Side-chain changes in an antibody Fv against Schistosoma cytochrome c oxidase assembly factor 6

The binder covers a mostly helical surface of Schistosoma cytochrome c oxidase assembly factor 6, where aromatic and aliphatic side chains lie among charged ones. All structures and effects on binding described here are computed, and none is measured.

Target sequence: MKTSTDFISKSKREKCWKSRDAFWECVTDVIAKNSEPDDKLVRKQCNKQRKLYEEMCPRIWIEMLVGY

Starting Fv: VH: QVQLVQSGAEVKKPGSSVKVSCKASGGSIRYSLISWVRQAPGQGLEWMGWIDLEMEEANYAQKFQGRVIITADESSNTAYMELNSLKSEDTAVYYCAKHISPYDSSSSSSGSKNRVIWGQGTMVTVSS VL: DIVLTQTPLSLPVSLGDQASISCRSSQSLLYGKVFTNLHWYLQKPGQSPKLLIYKVSNRASGVPDRFSGSGSGTDFTLKISRVEAEDLGVYFCSQIDKNPSITFGAGTKLELK

In silico complex, binder last:
């Protein structure tokens, strides 16, 4: 039988995955549309998606993949 | 300083299972991603999967999907890797690796460039 | 899965030589220079792998400046300007994708002639 904790964990994972995919889609779009994309441009144009990704996913994923 | 200490060497028969432990010191495993990687004698490194306790989630490489179970116990600060239906080609050294945030150490973080810490490895030998 | 192809698989050297190791990915790893999660590890005989270079070109703590990494897209290079005895061992490139999922190159054994 499912518990309320099971539903919360599954919903949290789905929000994390959705926000992850949205962030990387944004990054991919910025890179594809610019001849010389750099870190500052990506951070500026994908900041909303980055903040949601940081809110919904484990911090270590962002720090490992996106951080310096 | 983070250290990972793995359980001792194991000799197993084909068809059995092995469970290797990886105890972390110097930081909670809850906020880290713990990978398992193996290396057959004379061969390269092969990623098996990871666990993230904050997500209550494990992810496995396709080759190992269905045979490997990666778990962790936050109270003992220990991660585990269980490999089932062992074959002779599973003979390898099994490593855990802890992925570390560069931002976890707050004030004196001269070691912020240490992004991954490895355990000492566990030899698992599968023979009849 | 992203495949990393290392060349050469064996690199015989004399001490003091320059050394160059290539890692080519099956897919572009280009997410800007900051987001390219291509790493290099050194495994000395009888030891665990140790992180050498992270995110293409950043040296890990304690790694001498004779080691440098470069590349983008699909082509990446690790260079050693002057090989020392302590540099001998097997070098692996590794990538982490957005999932995150991890793959390794087959390794390059740096050994004495």
């Amino acid at each position: 039988m499912k518990t309320s904790t099971d539903f919360i964990s599954k919903s949290k994972r789905e929000k994390c995955w959705k926000s992850r995919d949205a962030f990387w889609e944004c990054v991919t779009d910025v890179i594809a549309k610019n001849s010389e994309p750099d870190d500052k441009l990506v951070r500026k144009q994908c900041n909303k998606q980055r903040k949601l990704y940081e809110e919904m996913c484990p911090r270590i994923w962002i720090e490992m993949l996106v951080g310096y | 300083q983070v250290q990972l200490v793995q359980s001792g060497a194991e000799v197993k028969k084909p068809g059995s299972s092995v469970k290797v432990s990886c105890k972390a010191s110097g930081g909670s495993i809850r906020y880290s991603l713990i990978s398992w990687v193996r290396q057959a004698p004379g061969q390269g490194l092969e990623w098996m999967g990871w666990i993230d306790l904050e997500m209550e989630e494990a992810n496995y490489a396709q080759k190992f999907q269905g045979r490997v179970i990666i778990t962790a116990d936050e109270s003992s600060n220990t991660a585990y890797m269980e490999l089932n239906s062992l074959k002779s080609e599973d003979t390898a050294v099994y490593y855990c690796a802890k992925h570390i945030s560069p931002y976890d150490s707050s004030s004196s973080s001269s070691g912020s460039k240490n992004r991954v810490i490895w355990g000492q490895g566990t030899m698992v030998t599968v023979s009849s | 899965d992203i495949v990393l192809t290392q060349t050469p698989l064996s690199l015989p050297v004399s001490l003091g030589d320059q050394a160059s190791i290539s890692c080519r990915s099956s897919q572009s790893l280009l997410y800007g220079k900051v987001f390219t999660n291509l790493h290099w590890y050194l495994q000395k005989p009888g030891q665990s792998p140790k992180l050498l270079i992270y995110k293409v070109s950043n040296r890990a703590s304690g790694v001498p400046d004779r080691f440098s990494g470069s590349g983008s897209g699909t082509d990446f290079t690790l260079k050693i300007s002057r090989v020392e005895a302590e540099d001998l061992g097997v070098y692996f490139c590794s990538q982490i994708d957005k999932n995150p999922s991890i793959t390794f190159g087959a390794g390059t054994k740096l050994e004495l002639k």

Numbering is sequential along each chain and follows no antibody scheme. Binder residues carry VH or VL, and unprefixed residues are the target's. Each variant is made from, and compared with, the best design so far, called the working design.

The first variant combines VH S32→T and VH L33→Y in CDR-H1, where the serine grazes I60 and the leucine rests against I60 and M64. The pair is predicted to be very harmful. No reliable binding pose emerges, so contacts cannot explain the result, although tyrosine may be too bulky here.

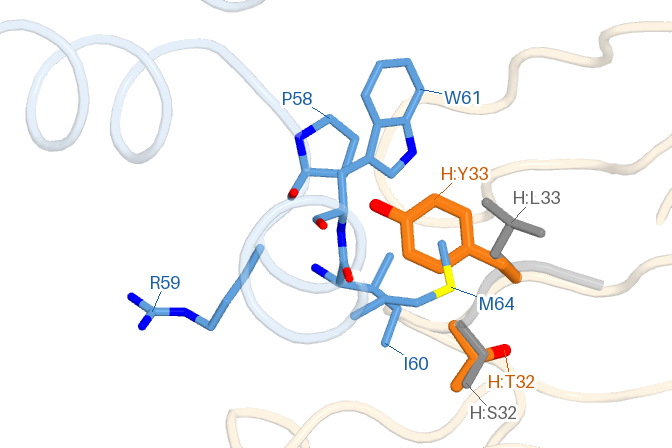
VH S32→T and VH L33→Y overlaid on the earlier pose near P58, I60, W61 and M64, with old side chains gray, new ones orange and target residues blue. Throughout, dashed lines are the polar contacts of just the one model drawn; the description keeps to bonds found in a majority of the models.

In CDR-L1, VL G32→V replaces a glycine that just reaches I31, and VL V34→L lengthens a side chain lying against D39 and Y68. This variant is expected to be a stronger binder and becomes the working design. VL V32 meets I31, P37, D38 and D39, while VL L34 keeps the old partners and adds a backbone hydrogen bond to D39. Added nonpolar bulk probably fills space beside the target's loop, though neither change is isolated.

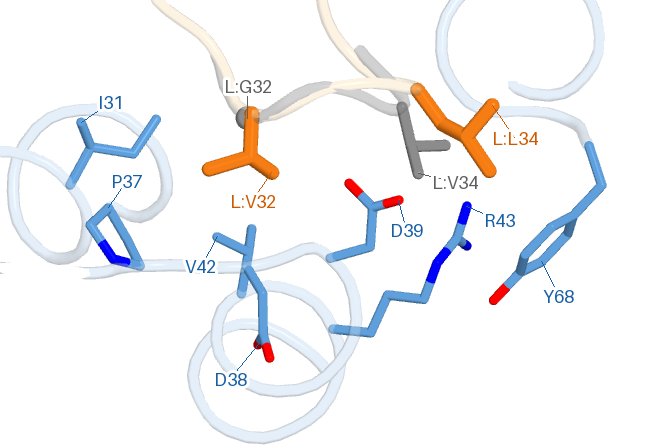
VL G32→V and VL V34→L beside target I31, P37, D38, D39 and Y68.

VL V32→R alters that valine against I31 and P37 to D39, while VL N99→E alters a CDR-L3 residue whose backbone hydrogen-bonds to R20. A much weaker binder is expected. The backbone bond survives, but arginine finds no lasting partner despite the nearby aspartates, suggesting that fit matters more there than opposite charge.

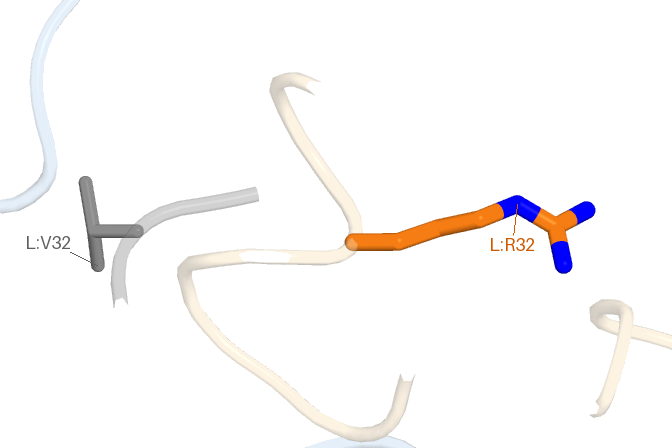
VL V32→R with the old binder overlaid on the new pose and no target residue near enough to draw.

VH R115→M removes a CDR-H3 hydrogen-bond donor to the Y68 backbone, and VL F35→I removes a ring touching F23, W24, V27, V42 and V66. Together they are predicted to be very harmful. The Fv cannot be placed with confidence, and loss of either the polar link or the broad hydrophobic contact could be responsible.

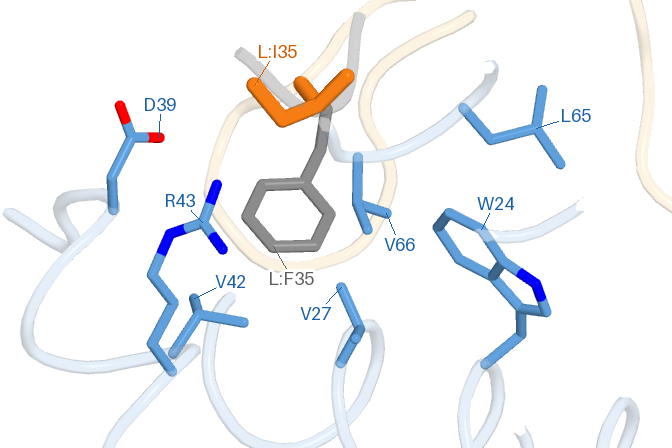
VL F35→I overlaid on the earlier pose among target W24, V27, V42 and V66.

Two prolines enter with VH S101→P and VL L30→P, replacing a serine hydrogen-bonded to E63 and a leucine against I31. The variant is expected to bind far more weakly. VH P101 touches I60 instead of E63, and VL P30 has no stable contact. Proline lacks the serine hydroxyl and may also distort both loops.

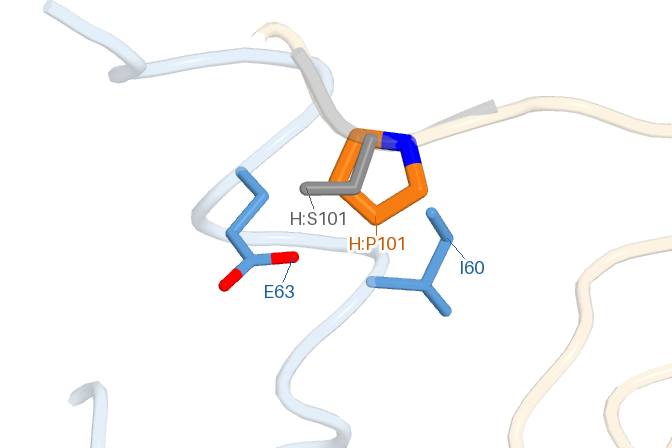
VH S101→P beside target I60 and E63.

VH H99→F and VL K98→H change the third loop of each chain, at residues touching M64 and W24 respectively. The combination is predicted to be harmful. Both contacts persist and phenylalanine also reaches I60, but VH Y103 loses G67 and its hydrogen bond to Y68. The larger ring may displace the rest of CDR-H3.

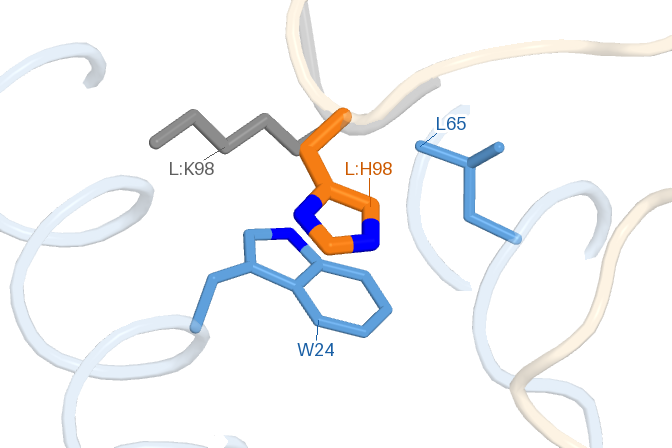
VL K98→H beside target W24 and L65.

VL L34→V shortens the leucine against D39 and Y68, and VL N99→V changes the residue whose backbone binds R20. The result is expected to be a weaker binder. The R20 bond remains, whereas VL V34 touches only D39 and lacks the backbone bond to it. Shorter reach plausibly contributes.

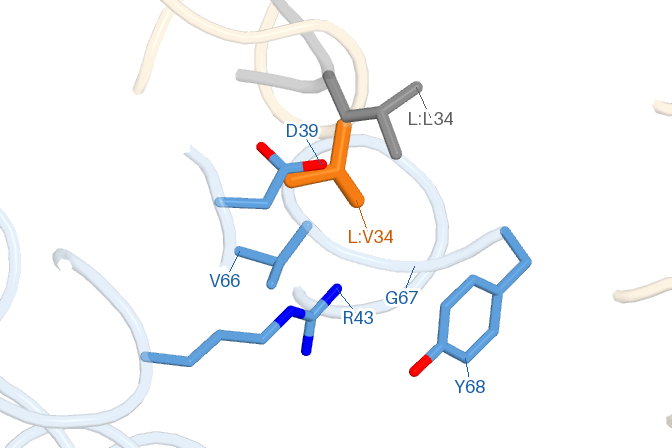
VL L34→V near target D39, R43, V66 and Y68.

VH P102→T replaces a proline lying against E63 and G67, alongside VL N99→W at the backbone link to R20. These changes are predicted to be harmful. Threonine hydrogen-bonds to E63 and tryptophan leans on R20, yet VH S101 and VH Y103 lose close packing with E63. The proline may help hold its neighbours in place.

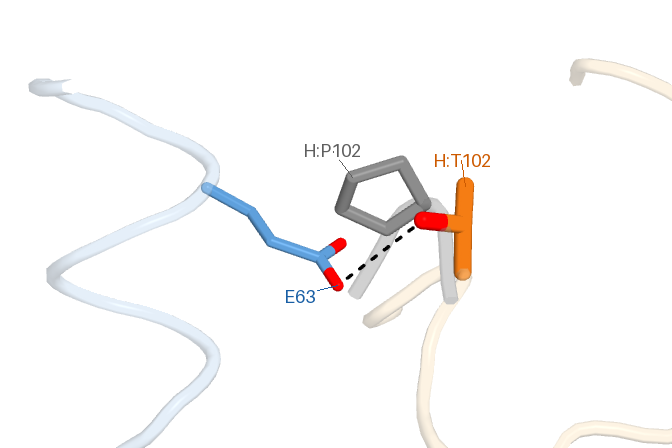
VH P102→T beside target E63, with the old binder overlaid on the new pose.

VL V32→R and VL F35→R put arginines where valine meets I31 and the adjoining loop, and where phenylalanine meets the patch around W24, V27 and V42. Predicted binding is much weaker. No dependable pose is found, and the cost of burying charge against hydrophobic surface is a likely cause.

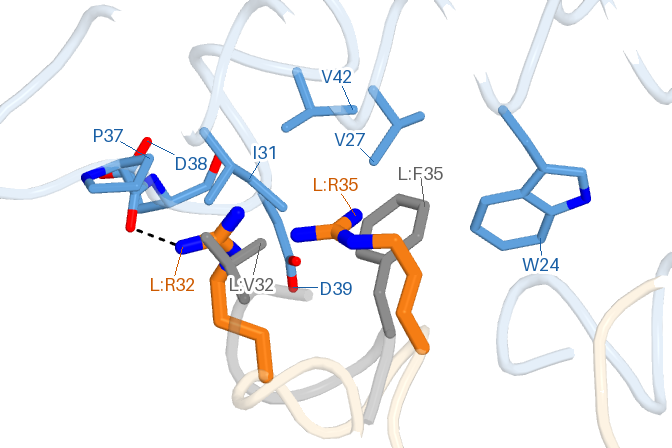
VL V32→R and VL F35→R with target W24, V27, I31, D39 and V42.

VH M55→W changes a CDR-H2 methionine touching R13, C16 and P58, and VL L30→Y changes the leucine against I31. The pair is predicted to be very helpful and joins the working design. Tryptophan covers K12, C16, C57 and P58, while tyrosine spans W24, V27, T28 and I31 along one helix face. Broad rings seem to suit both patches, though their separate shares are unknown.

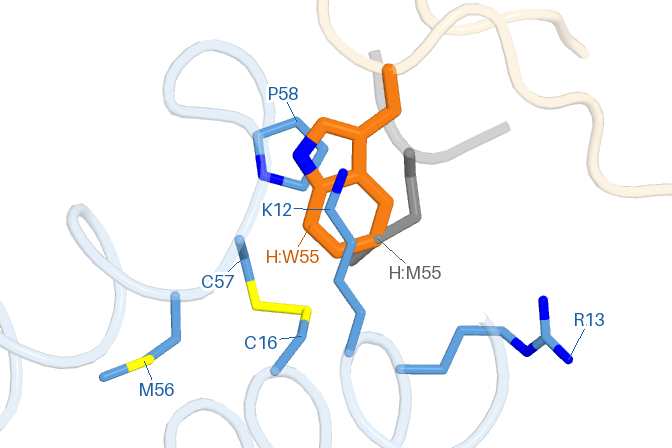
VH M55→W among target K12, R13, C16, C57 and P58.

VH L33→P replaces a leucine against I60, and VL L34→V trims one that now touches D39, R43, V66 and Y68. A weaker binder is expected. Proline contacts I60 and M64, but valine misses R43 and V66. This again suggests that reach matters at VL position 34, although proline could add its own cost.

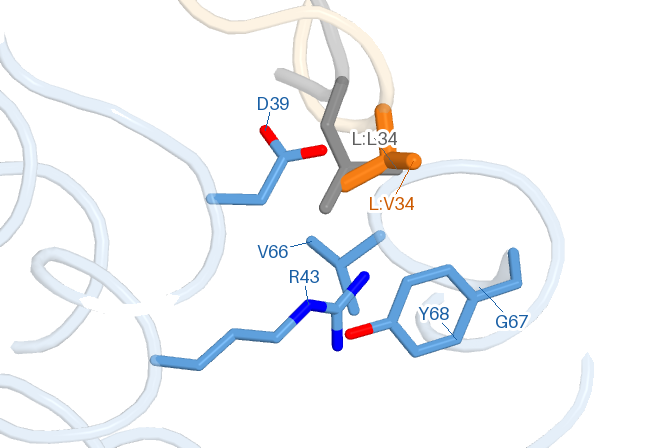
VL L34→V beside target D39, R43, V66 and Y68.

VL L34→F enlarges the same leucine, while VL K98→I removes a lysine that touches R20 and W24 and forms a salt bridge with D21. The changes are predicted to be harmless but bring no clear gain, and are not kept. Phenylalanine retains D39 and Y68, and isoleucine retains W24. The salt bridge appears dispensable, unless the changes offset each other.

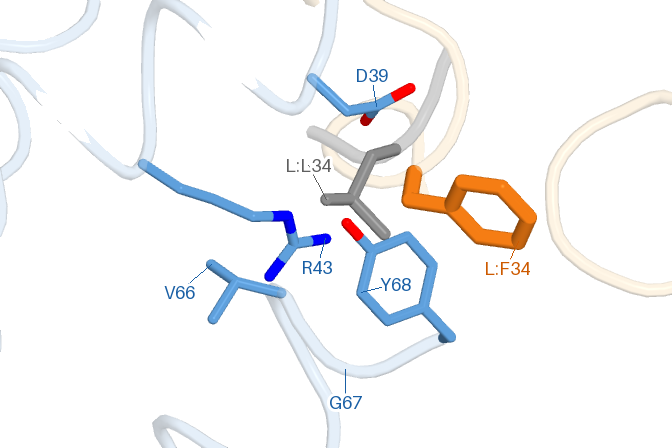
VL L34→F near target D39, R43, V66 and Y68.

VH W55→M restores methionine where tryptophan covers K12, C16, C57 and P58, and VL K55→Y replaces a CDR-L2 lysine hydrogen-bonded to the L65 backbone. This variant is expected to be a far weaker binder. Its pose is uncertain. Because earlier designs accommodate the methionine, suspicion falls on replacing the lysine, without proof.

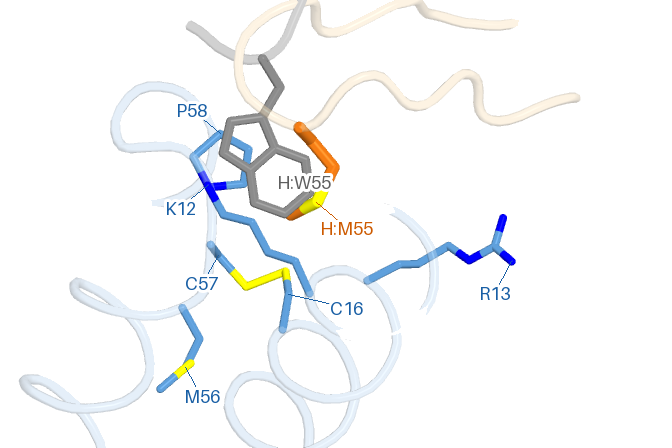
VH W55→M with target K12, C16, C57 and P58.

VH E54→D shortens a residue that touches P58 and hydrogen-bonds to the R59 backbone, and VL V32→K replaces the valine against I31 and P37 to D39. The predicted effect is harmful. Aspartate preserves both interactions, but lysine makes no persistent contact, and VL Y30 loses V27 and I31. Like arginine, lysine seems unable to fill the valine's niche.

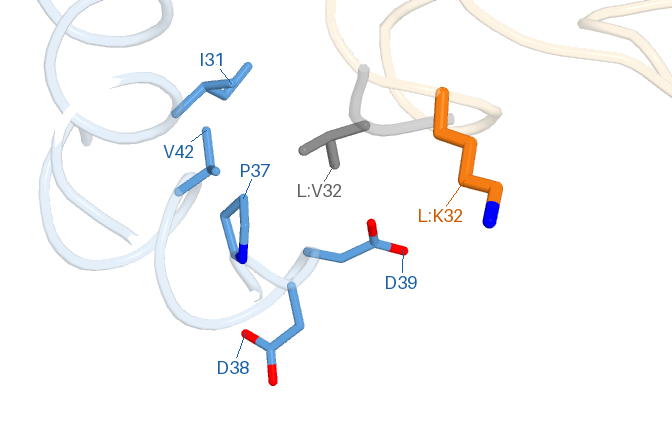
VL V32→K with target I31, P37, D38 and D39.

VH Y103→V removes a tyrosine that touches E63 and G67 and hydrogen-bonds to the Y68 backbone, while VL Y30→H shrinks the ring spanning W24, V27, T28 and I31. Weaker binding is expected. Valine keeps only E63, and histidine only W24 and I31, so reduced coverage at either site may be the reason.

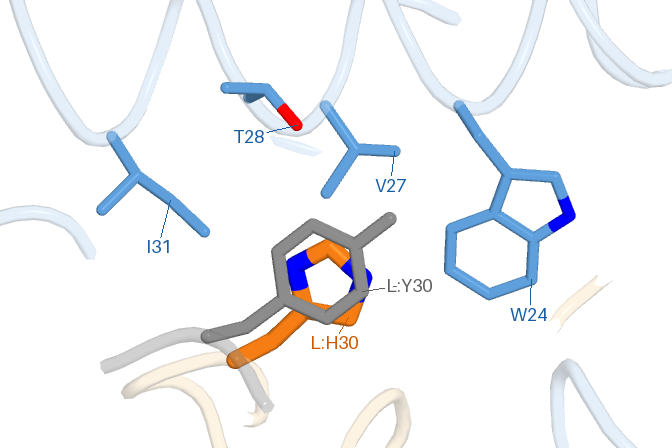
VL Y30→H beside target W24, V27, T28 and I31.

VH L33→Y and VH R115→Y place tyrosines at the contact with I60 and at a hydrogen bond to the Y68 backbone. They are predicted to be very harmful. There is no trustworthy pose to interpret, as with the earlier variants carrying VH Y33 or lacking VH R115.

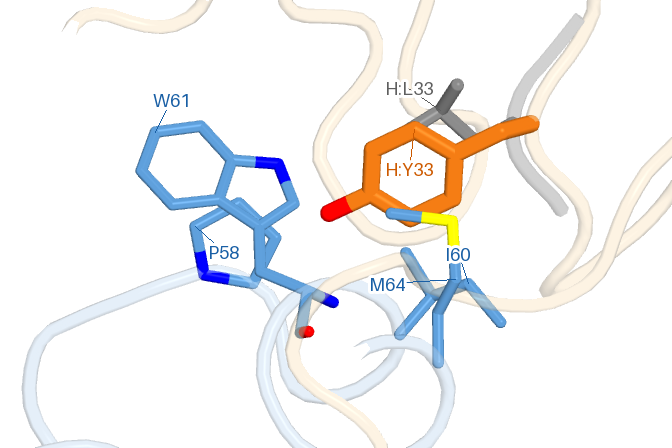
VH L33→Y overlaid on the earlier pose near target P58, I60, W61 and M64.

VH H99→W enlarges the histidine against M64, and VL Y30→Q removes the ring lying along the helix from W24 to I31. A much weaker binder is expected. Tryptophan still meets M64, but VH S101 and VH P102 lose contacts, and glutamine only skims V27, T28 and I31. Crowding in CDR-H3 and lost aromatic surface may both contribute.

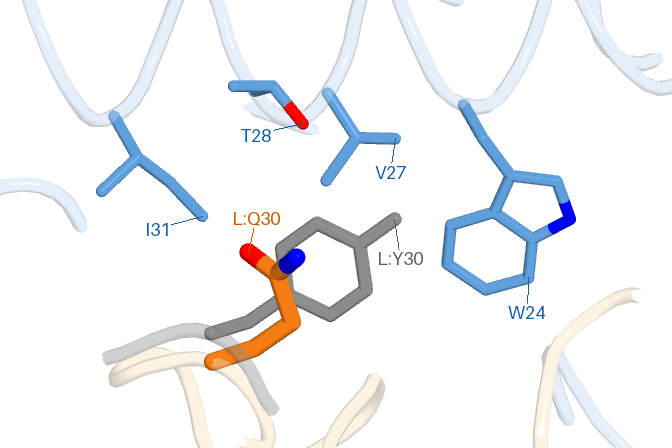
VL Y30→Q with target W24, V27, T28 and I31.

VH D52→Y replaces an aspartate against P58, and VL Y30→T puts a small branched residue in place of that same helix-covering tyrosine. The pair is predicted to be very harmful. VH Y52 touches P58 and I60, but VH E54 loses its hold on P58 and R59, perhaps through crowding. Threonine, probably too short, has no consistent target contact.

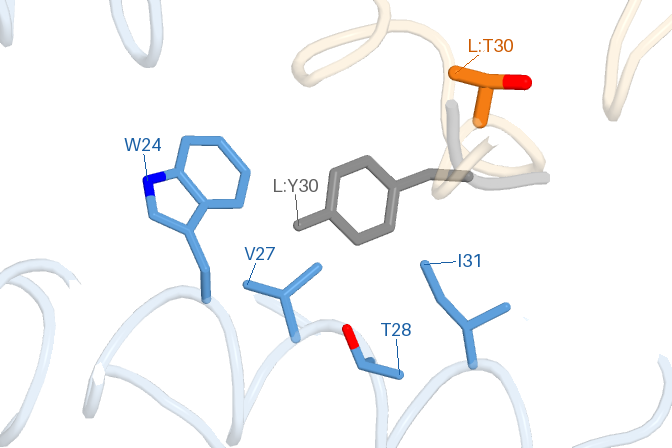
VL Y30→T near target W24, V27, T28 and I31.

The best design carries VH M55→W, VL L30→Y, VL G32→V and VL V34→L, and is expected to be a much stronger binder than the starting Fv.

Final Fv: VH: QVQLVQSGAEVKKPGSSVKVSCKASGGSIRYSLISWVRQAPGQGLEWMGWIDLEWEEANYAQKFQGRVIITADESSNTAYMELNSLKSEDTAVYYCAKHISPYDSSSSSSGSKNRVIWGQGTMVTVSS VL: DIVLTQTPLSLPVSLGDQASISCRSSQSLYYVKLFTNLHWYLQKPGQSPKLLIYKVSNRASGVPDRFSGSGSGTDFTLKISRVEAEDLGVYFCSQIDKNPSITFGAGTKLELK

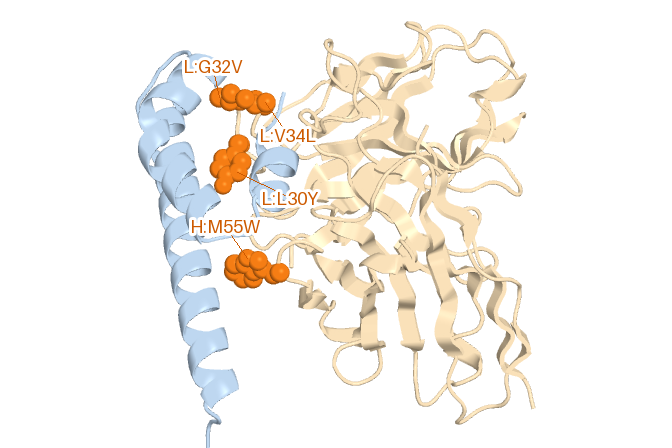
The whole final complex, with the target pale blue, the binder pale orange and side chains that differ from the start as orange spheres.

The predictions favor broad aromatic side chains on the target's hydrophobic patches: VL Y30 along W24, V27, T28 and I31, VL F35 against W24, V27, V42 and V66, and VH W55 over C16, C57 and P58. Near D39, they favor compact, nonpolar valine at VL position 32 and leucine, or possibly phenylalanine, at VL position 34. They also favor keeping the hydrogen bonds to the target's C-terminal stretch, from VH S101 to E63, VL K55 to the L65 backbone, and VH Y103 and VH R115 to the Y68 backbone.

Because changes come in pairs, each single-position preference is an inference. On that basis, the predictions argue against long cationic residues at VL position 32, smaller residues at VL positions 30 and 34, and loss of the VL F35 ring. They also argue against bulky rings at VH positions 33, 52 and 99, and against adding or removing proline at VH positions 101 and 102, where new local contacts come with losses elsewhere in the loop.